An arginine exposed in a loop, with a lysine beside it, was the most distinctive feature of this site, because both antibody chains reached it. It belonged to a LytR/AlgR family response regulator transcription factor from Eubacteriales, of which the sequence studied may be a single domain. Regulators of this family control transcription by binding DNA. The binder was an antibody Fv, its heavy and light variable chains denoted HC and LC.

Target: MQKILAFCKEGKDPEGIEHKVEEYLKELQENEKWFIILPCRKNEIVLEEGEISFIERDKRVTRIHTEQGDVITTMKVSEVYTHLDHTRFVLCHNSFIVNLEKIRIFNRSEITLRSGEVIPISRSHWKNTKETFDNWAGKYMKRLRQAKKPSEEEQTGSEEE
Starting design: VH: EVKLEESGGGLVQPGGSMKLSCVASGIDITALPFSWVRQSPEKGLEWVAEIKYKARFYATHYAASVKGRFTISRDDSKSSVYLQMNNLRPEDTGIYYCTTSDDESSAMAYWGQGTSLTVSS VL: DIVLTQSPASLAVSLGQRATISCRASESLLKYGINYLNWFQQRPGQPPKLLIYAASNLASGVPARFSGSGSGTDFSLNIHPMEEDDTAMYFCQQDLRLPYTFGGGTKLEIK

Numbering ran sequentially along each chain. The structures and the changes in binding reported here were all computed; none was measured. Each mutant was built on the current lead and replaced it only if predicted to bind better.

In the starting model, target Arg60 formed a salt bridge with LC Asp95 and a hydrogen bond with LC Asn38, and it lay against LC Ile34. Neighbouring Lys59 was hydrogen-bonded by LC Tyr100, and Arg57 was paired with HC Asp103. The CDR-H2 loop of the heavy chain covered a second area, where HC Lys54 met Glu110, HC Arg56 met Glu56, and HC Tyr53 and HC Ala55 lay against Phe96.

The LC p.Tyr100Ile mutant was predicted to impair binding. This CDR-L3 tyrosine had hydrogen-bonded to Lys59, whereas the isoleucine made no lasting contact with the target. As the substitution was made alone, the loss was probably due to a side chain that cannot form hydrogen bonds.

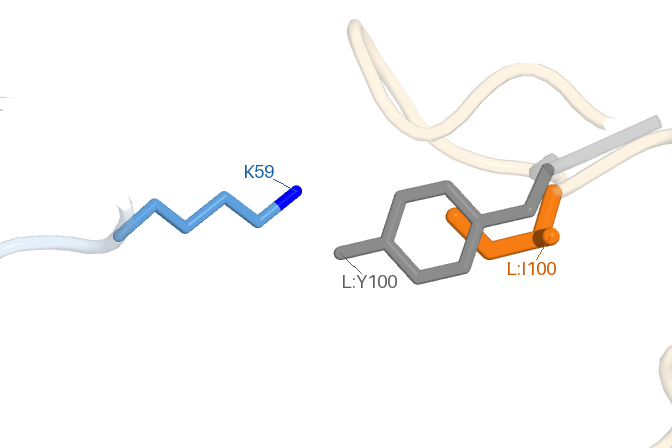
LC p.Tyr100Ile beside target Lys59, with the old side chain in gray, the new one in orange and the target in blue. Throughout, dashed lines are the polar contacts of just the one model drawn; only those that persist from model to model count as bonds in the text.

A mutant combining HC p.Lys54Phe, HC p.Arg56Tyr, HC p.Ser105Tyr and LC p.Tyr32Met was predicted to impair binding severely, and its placement on the target could not be modelled reliably. In the current lead, HC Lys54 and HC Arg56 formed salt bridges with Glu110 and Glu56, the backbone of HC Ser105 hydrogen-bonded to Arg60, and LC Tyr32 rested on Val61 and Ile72. Removing two positive charges that faced glutamates may have contributed, though the four effects could not be separated.

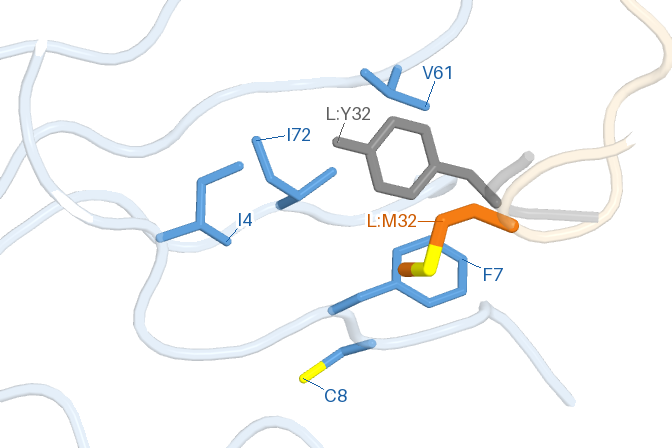
LC p.Tyr32Met laid onto the earlier design's pose, near target Phe7, Val61 and Ile72.

HC p.Tyr53Glu, HC p.Asp103Gln and LC p.Tyr53Ser were tested together, and binding was predicted to be greatly impaired, again without a dependable pose. HC Tyr53 had hydrogen-bonded to Glu56 and covered Phe96, HC Asp103 had paired with Arg57, and the framework residue LC Tyr53 had only grazed Arg60. A likely problem was charge: the new glutamate would sit near Glu56, and glutamine cannot form a salt bridge with Arg57.

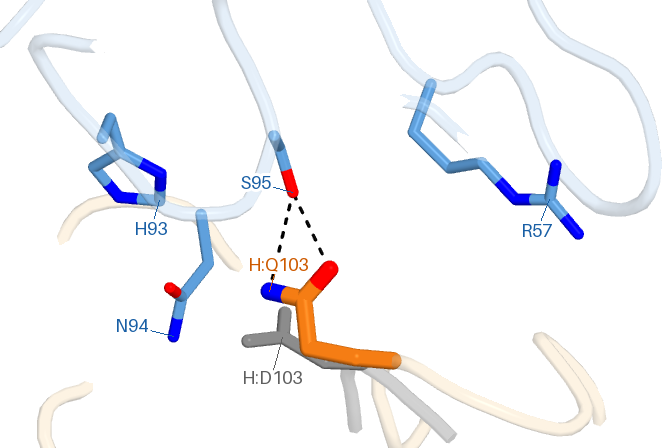
HC p.Asp103Gln with target Arg57, His93, Asn94 and Ser95.

With HC p.Asp103Glu, HC p.Ser106Thr and LC p.Ile34Arg, a large loss of binding was predicted, and the model did not settle on a trustworthy arrangement. HC Ser106, in CDR-H3, had hydrogen-bonded to Arg57 and to the backbone of Lys59, while LC Ile34, in CDR-L1, had lain against Arg60. Placing an arginine at that light-chain position probably set like charges against each other, but the mutant did not isolate this effect.

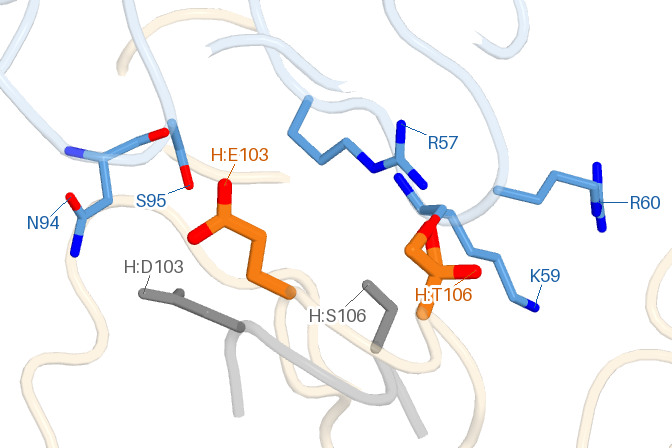
HC p.Ser106Thr and HC p.Asp103Glu near target Arg57, Lys59 and Arg60.

The mutant carrying HC p.Ala107Pro, LC p.Tyr32Lys, LC p.Ile34Thr and LC p.Tyr53Arg was also predicted to impair binding strongly, with no credible placement. HC Ala107 and LC Tyr53 had made only slight contact with Arg60, so more was at stake at LC Tyr32, which lay on Val61 and Ile72. A charged lysine probably suited those two hydrophobic residues poorly.

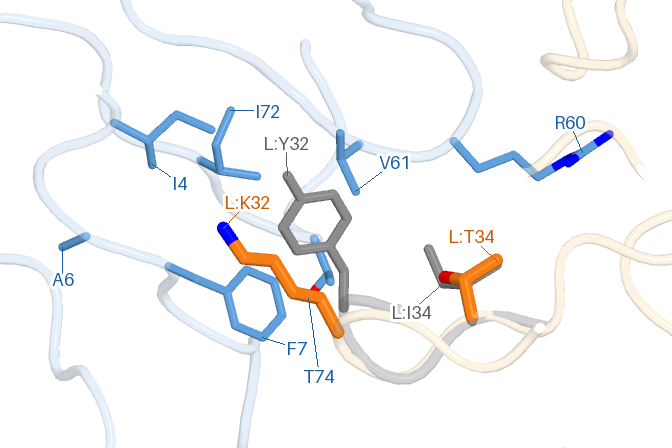
LC p.Tyr32Lys and LC p.Ile34Thr laid onto the earlier design's pose, near target Arg60, Val61 and Ile72.

HC p.Ala55Gly, LC p.Gly33Ser and LC p.Tyr36Val together were predicted to impair binding by a wide margin, and the pose was unreliable. HC Ala55 had touched Phe96 and shared a backbone-to-backbone hydrogen bond with Val118. LC Tyr36 had lightly touched Lys59, Arg60 and Val61, and LC Gly33 had no steady contact. Glycine offers less surface to Phe96, but these contacts did not account for so large a loss.

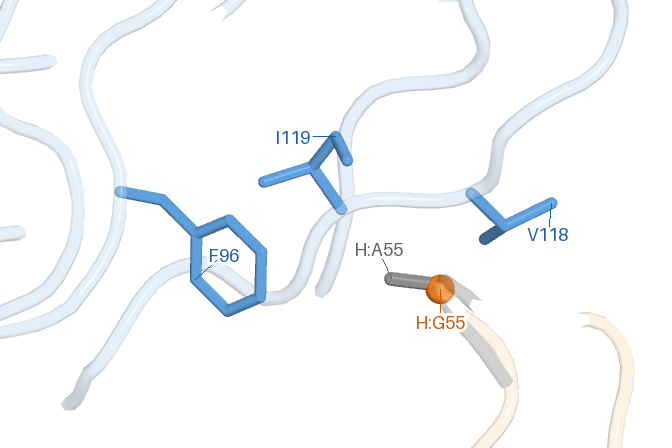
HC p.Ala55Gly laid onto the earlier design's pose, near target Phe96, Val118 and Ile119.

HC p.Arg56Trp, made alone, was predicted to impair binding severely. The CDR-H2 arginine had formed a salt bridge with Glu56, despite lying near the like-charged Arg63; the tryptophan mutant had no reliable pose. Tryptophan is uncharged and could not replace that salt bridge, which probably explains at least part of the loss.

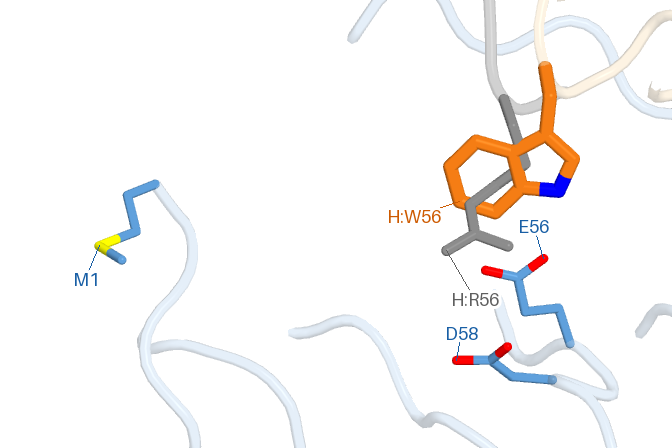
HC p.Arg56Trp with target Met1, Glu56 and Asp58.

For the mutant with HC p.Thr30Val, HC p.Ala31Trp and LC p.Ile34Asn, binding was predicted to be greatly impaired, and no firm pose emerged. HC Thr30 had brushed Pro120, HC Ala31 had fitted against His93 and Phe96, and LC Ile34 had covered Arg60. The bulk of tryptophan in place of a small alanine was one plausible cause among three changes.

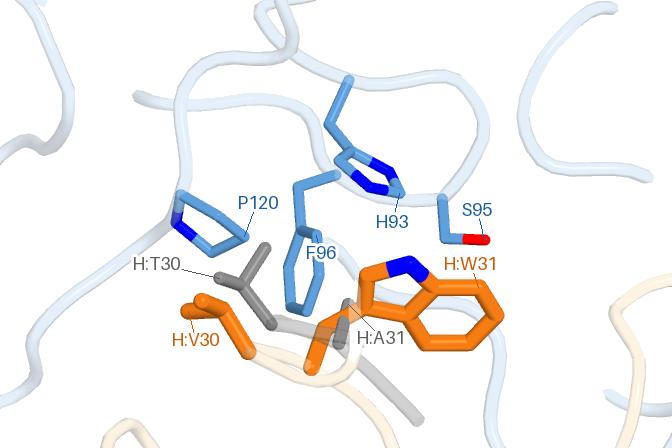
HC p.Ala31Trp and HC p.Thr30Val near target His93, Phe96 and Pro120.

HC p.Lys54Thr, HC p.Asp103Asn, HC p.Ser105Ala and LC p.Asp95Asn gave a mutant predicted to impair binding strongly, this time with its contacts resolved. HC Thr54 stayed on Val118 and hydrogen-bonded to its backbone, but lost Glu110. HC Asn103 bonded to Ser95 instead of pairing with Arg57, HC Ala105 barely reached Arg60, and LC Asn95 kept its backbone bond to Lys59 but not its salt bridge with Arg60. The loss of three salt bridges probably outweighed a new one between HC Arg56 and Asp58.

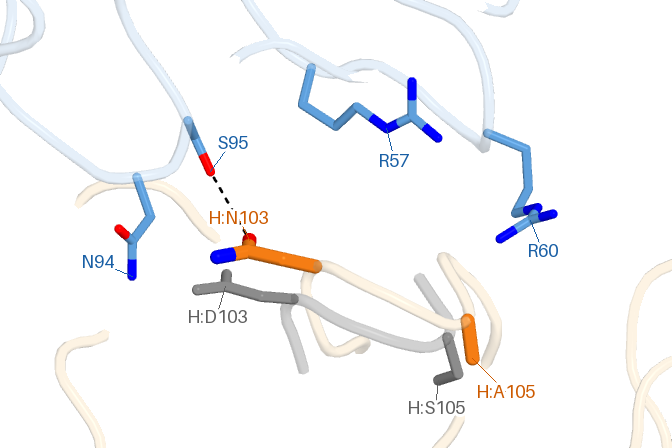
HC p.Asp103Asn and HC p.Ser105Ala near target Arg57, Arg60, Asn94 and Ser95.

HC p.Thr30Ser, HC p.Lys52Arg, HC p.Lys54Arg and HC p.Ser105Asp were predicted to improve binding, and all four were carried into the new current lead. HC Ser30 rested on Pro120, HC Arg52 gained a salt bridge with Asp58, and HC Arg54 kept the contacts of the lysine with Glu110 and Val118. HC Asp105 paired with Arg57 and hydrogen-bonded to the backbone of Arg60, while HC Asp103 let go of Arg57. The added acid probably suited this basic patch, although its share of the gain was not isolated.

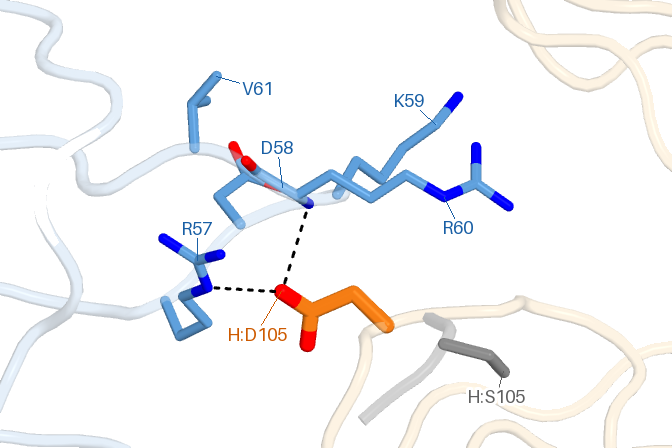
HC p.Ser105Asp, with the old binder laid onto the new pose, near target Arg57, Lys59 and Arg60.

Against this lead, HC p.Ala31Gly, HC p.Arg52Lys, HC p.Asp105Ser and LC p.Gly33Asp were predicted to impair binding severely. HC Gly31 barely touched Phe96, HC Lys52 lost Asp58, and HC Ser105 kept only a backbone hydrogen bond to Arg60. HC Asp103 paired with Arg57 again, and LC Asp33 gained a salt bridge with Lys9. These gains evidently did not compensate, perhaps because an acid had been removed from the basic patch.

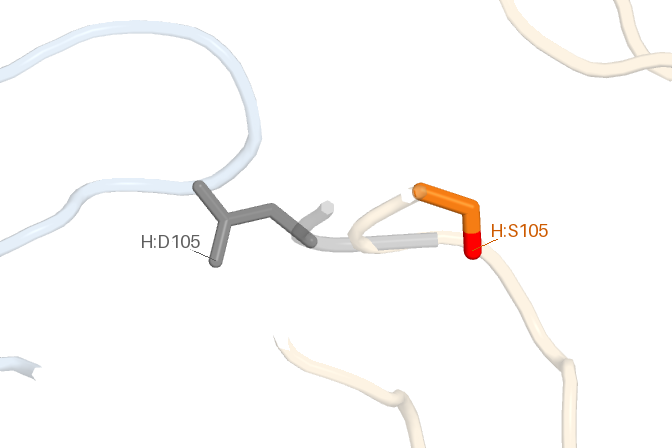
HC p.Asp105Ser, with the old binder laid onto the new pose and no target residue close enough to be drawn.

HC p.Tyr53Asp, HC p.Ala55Ile, HC p.Ser106Gln and LC p.Ile34Tyr, combined in one mutant, were predicted to impair binding greatly, and the pose could not be trusted. HC Tyr53 and HC Ala55 had still held Phe96, Glu56 and Val118, whereas HC Ser106 no longer had a steady contact. An aspartate near Glu56 would probably be repelled, but the other substitutions may have mattered as much.

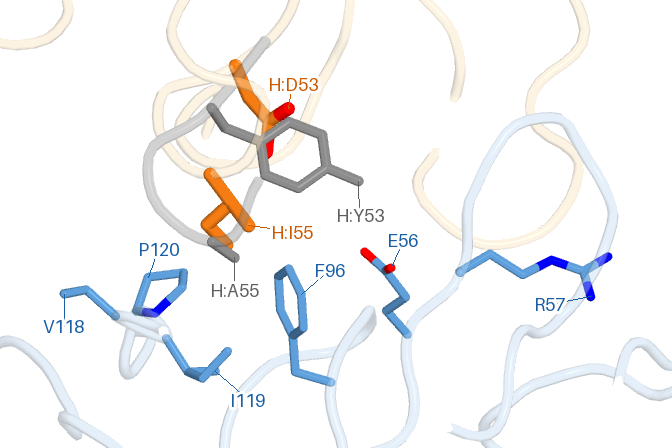
HC p.Ala55Ile and HC p.Tyr53Asp near target Glu56, Phe96 and Val118.

A large impairment was likewise predicted for HC p.Ser30Ala, HC p.Tyr53Ile, HC p.Arg54Lys and HC p.Asp105Ala. HC Ala30 still touched Pro120, and HC Lys54 still engaged Glu110 and Val118. HC Ile53 kept Phe96 but lost its hydrogen bond to Glu56, and HC Ala105 retained only a backbone bond to Arg60. The salt bridge between HC Arg52 and Asp58 also disappeared. The loss of polar and charged partners at positions 53 and 105 was the likelier cause.

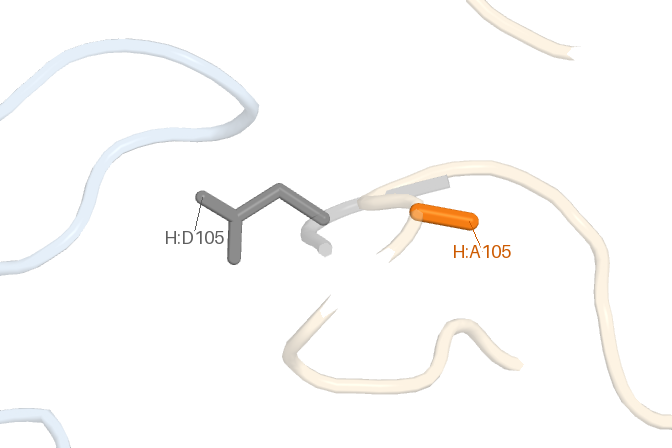
HC p.Asp105Ala, with the old binder laid onto the new pose and no target residue close enough to be drawn.

HC p.Ile29Thr, HC p.Ala31Pro, HC p.Glu104Phe and LC p.Tyr100Glu left predicted binding essentially unchanged, so the current lead was kept. HC Pro31 touched His93, Ser95 and Phe96, and LC Glu100 exchanged a hydrogen bond to Lys59 for a salt bridge. HC Phe104, however, lost the salt bridge that HC Glu104 had made with Lys76, and HC Thr29 made no steady contact. Gains and losses may simply have balanced.

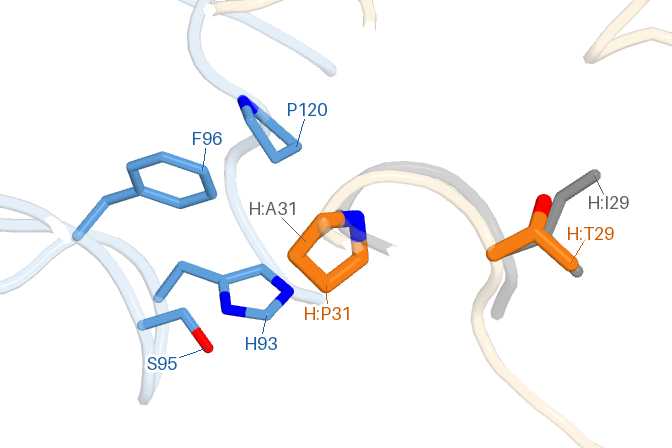
HC p.Ala31Pro and HC p.Ile29Thr near target His93, Ser95, Phe96 and Pro120.

The light-chain mutant with p.Ile34Tyr, p.Tyr36Phe, p.Asp95Gln and p.Tyr100Glu was predicted to impair binding severely. LC Tyr34 hydrogen-bonded to Arg60, and LC Glu100 again paired with Lys59. LC Phe36, however, lost its hydrogen bond to the backbone of Lys59 and moved onto Val61, while LC Gln95 barely touched Arg60. Replacing an acid with a neutral side chain opposite Arg60 probably hurt, though it was not tested alone.

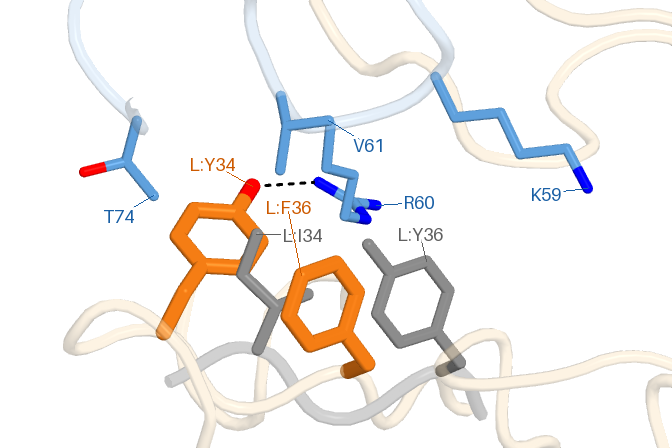
LC p.Ile34Tyr and LC p.Tyr36Phe near target Lys59, Arg60, Val61 and Thr74.

HC p.Glu104Ala, HC p.Ala109Asp and LC p.Asn35Leu were predicted to improve binding, and all three entered the current lead. HC Ala104 lay against Arg57 and formed a backbone-to-backbone hydrogen bond with Arg60. HC Asp105 took over the salt bridge with Lys76, and the backbone of HC Ser106 bonded to Arg60. HC Asp109 and LC Leu35 had no steady target contact. The small alanine may have allowed a closer fit, but the gain belonged to the set.

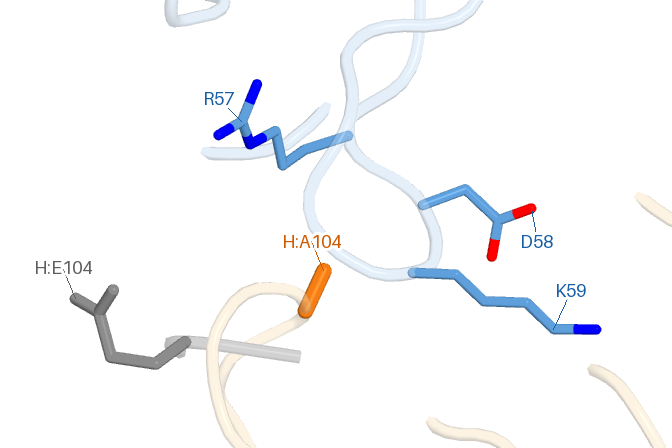
HC p.Glu104Ala, with the old binder laid onto the new pose, near target Arg57, Asp58 and Lys59.

HC p.Tyr58Met, made alone, was predicted to improve binding, and it was carried forward. Neither the tyrosine nor the methionine made a steady contact with the target. The model did show a new backbone-to-backbone hydrogen bond between HC Arg54 and Val118, and a hydrogen bond from LC Tyr100 to Lys59. Any effect was therefore indirect, and the contacts did not show how it arose.

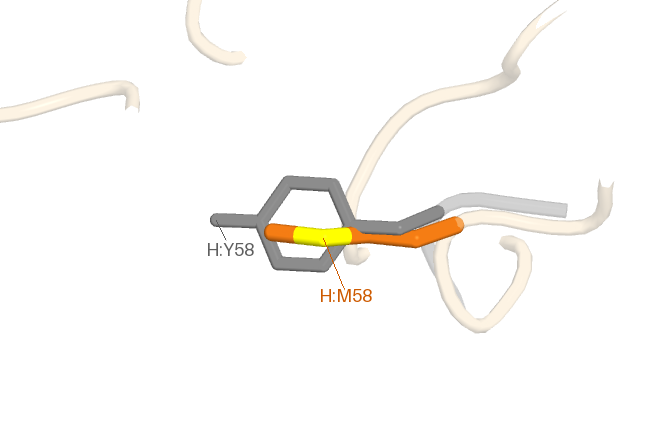
HC p.Tyr58Met, with no target residue close enough to be drawn.

This last lead was the best design overall, with a large predicted improvement over the start. It carried HC p.Thr30Ser, p.Lys52Arg, p.Lys54Arg, p.Tyr58Met, p.Glu104Ala, p.Ser105Asp and p.Ala109Asp, and LC p.Asn35Leu.

Final design: VH: EVKLEESGGGLVQPGGSMKLSCVASGIDISALPFSWVRQSPEKGLEWVAEIRYRARFMATHYAASVKGRFTISRDDSKSSVYLQMNNLRPEDTGIYYCTTSDDADSAMDYWGQGTSLTVSS VL: DIVLTQSPASLAVSLGQRATISCRASESLLKYGILYLNWFQQRPGQPPKLLIYAASNLASGVPARFSGSGSGTDFSLNIHPMEEDDTAMYFCQQDLRLPYTFGGGTKLEIK

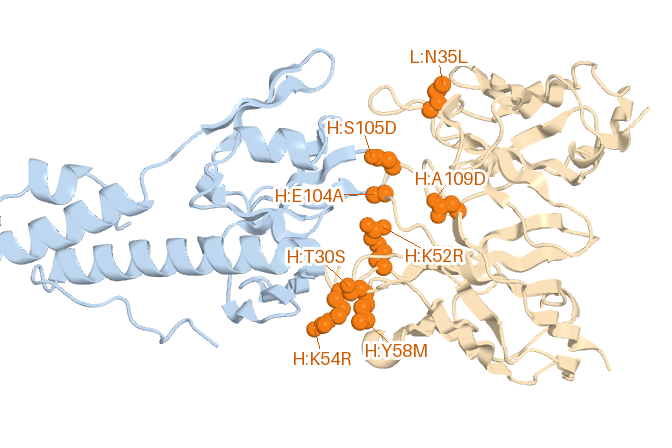
The whole final complex, target in pale blue and binder in pale orange, with the side chains that differ from the start as orange spheres.

The predictions favored a binder that matched the charges of this target. Around Arg57, Lys59 and Arg60 they favored acids and hydrogen-bonding side chains: aspartate at HC 105 and LC 95, and tyrosine at LC 100, where isoleucine alone was worse. Glutamate at LC 100 remained unresolved, having appeared in one neutral and one much poorer combination. Facing Glu56, Asp58 and Glu110, the predictions favored basic residues at HC 52, 54 and 56. The case was clearest for HC Arg56, since tryptophan alone was much worse; at HC 54, lysine and arginine made similar contacts.

Near Phe96, tyrosine at HC 53 and alanine at HC 55 were the residues retained, and every combination that replaced either was much poorer. Alanine was also kept at HC 31, although proline appeared in the neutral mutant. Tyrosine at LC 32 and isoleucine at LC 34 were likewise never replaced without a large predicted loss, always alongside other changes. The choices to avoid were acids near Glu56, neutral replacements for the paired charges, and probably added positive charge beside Arg60. HC Met58 showed that a position without direct contact can still matter.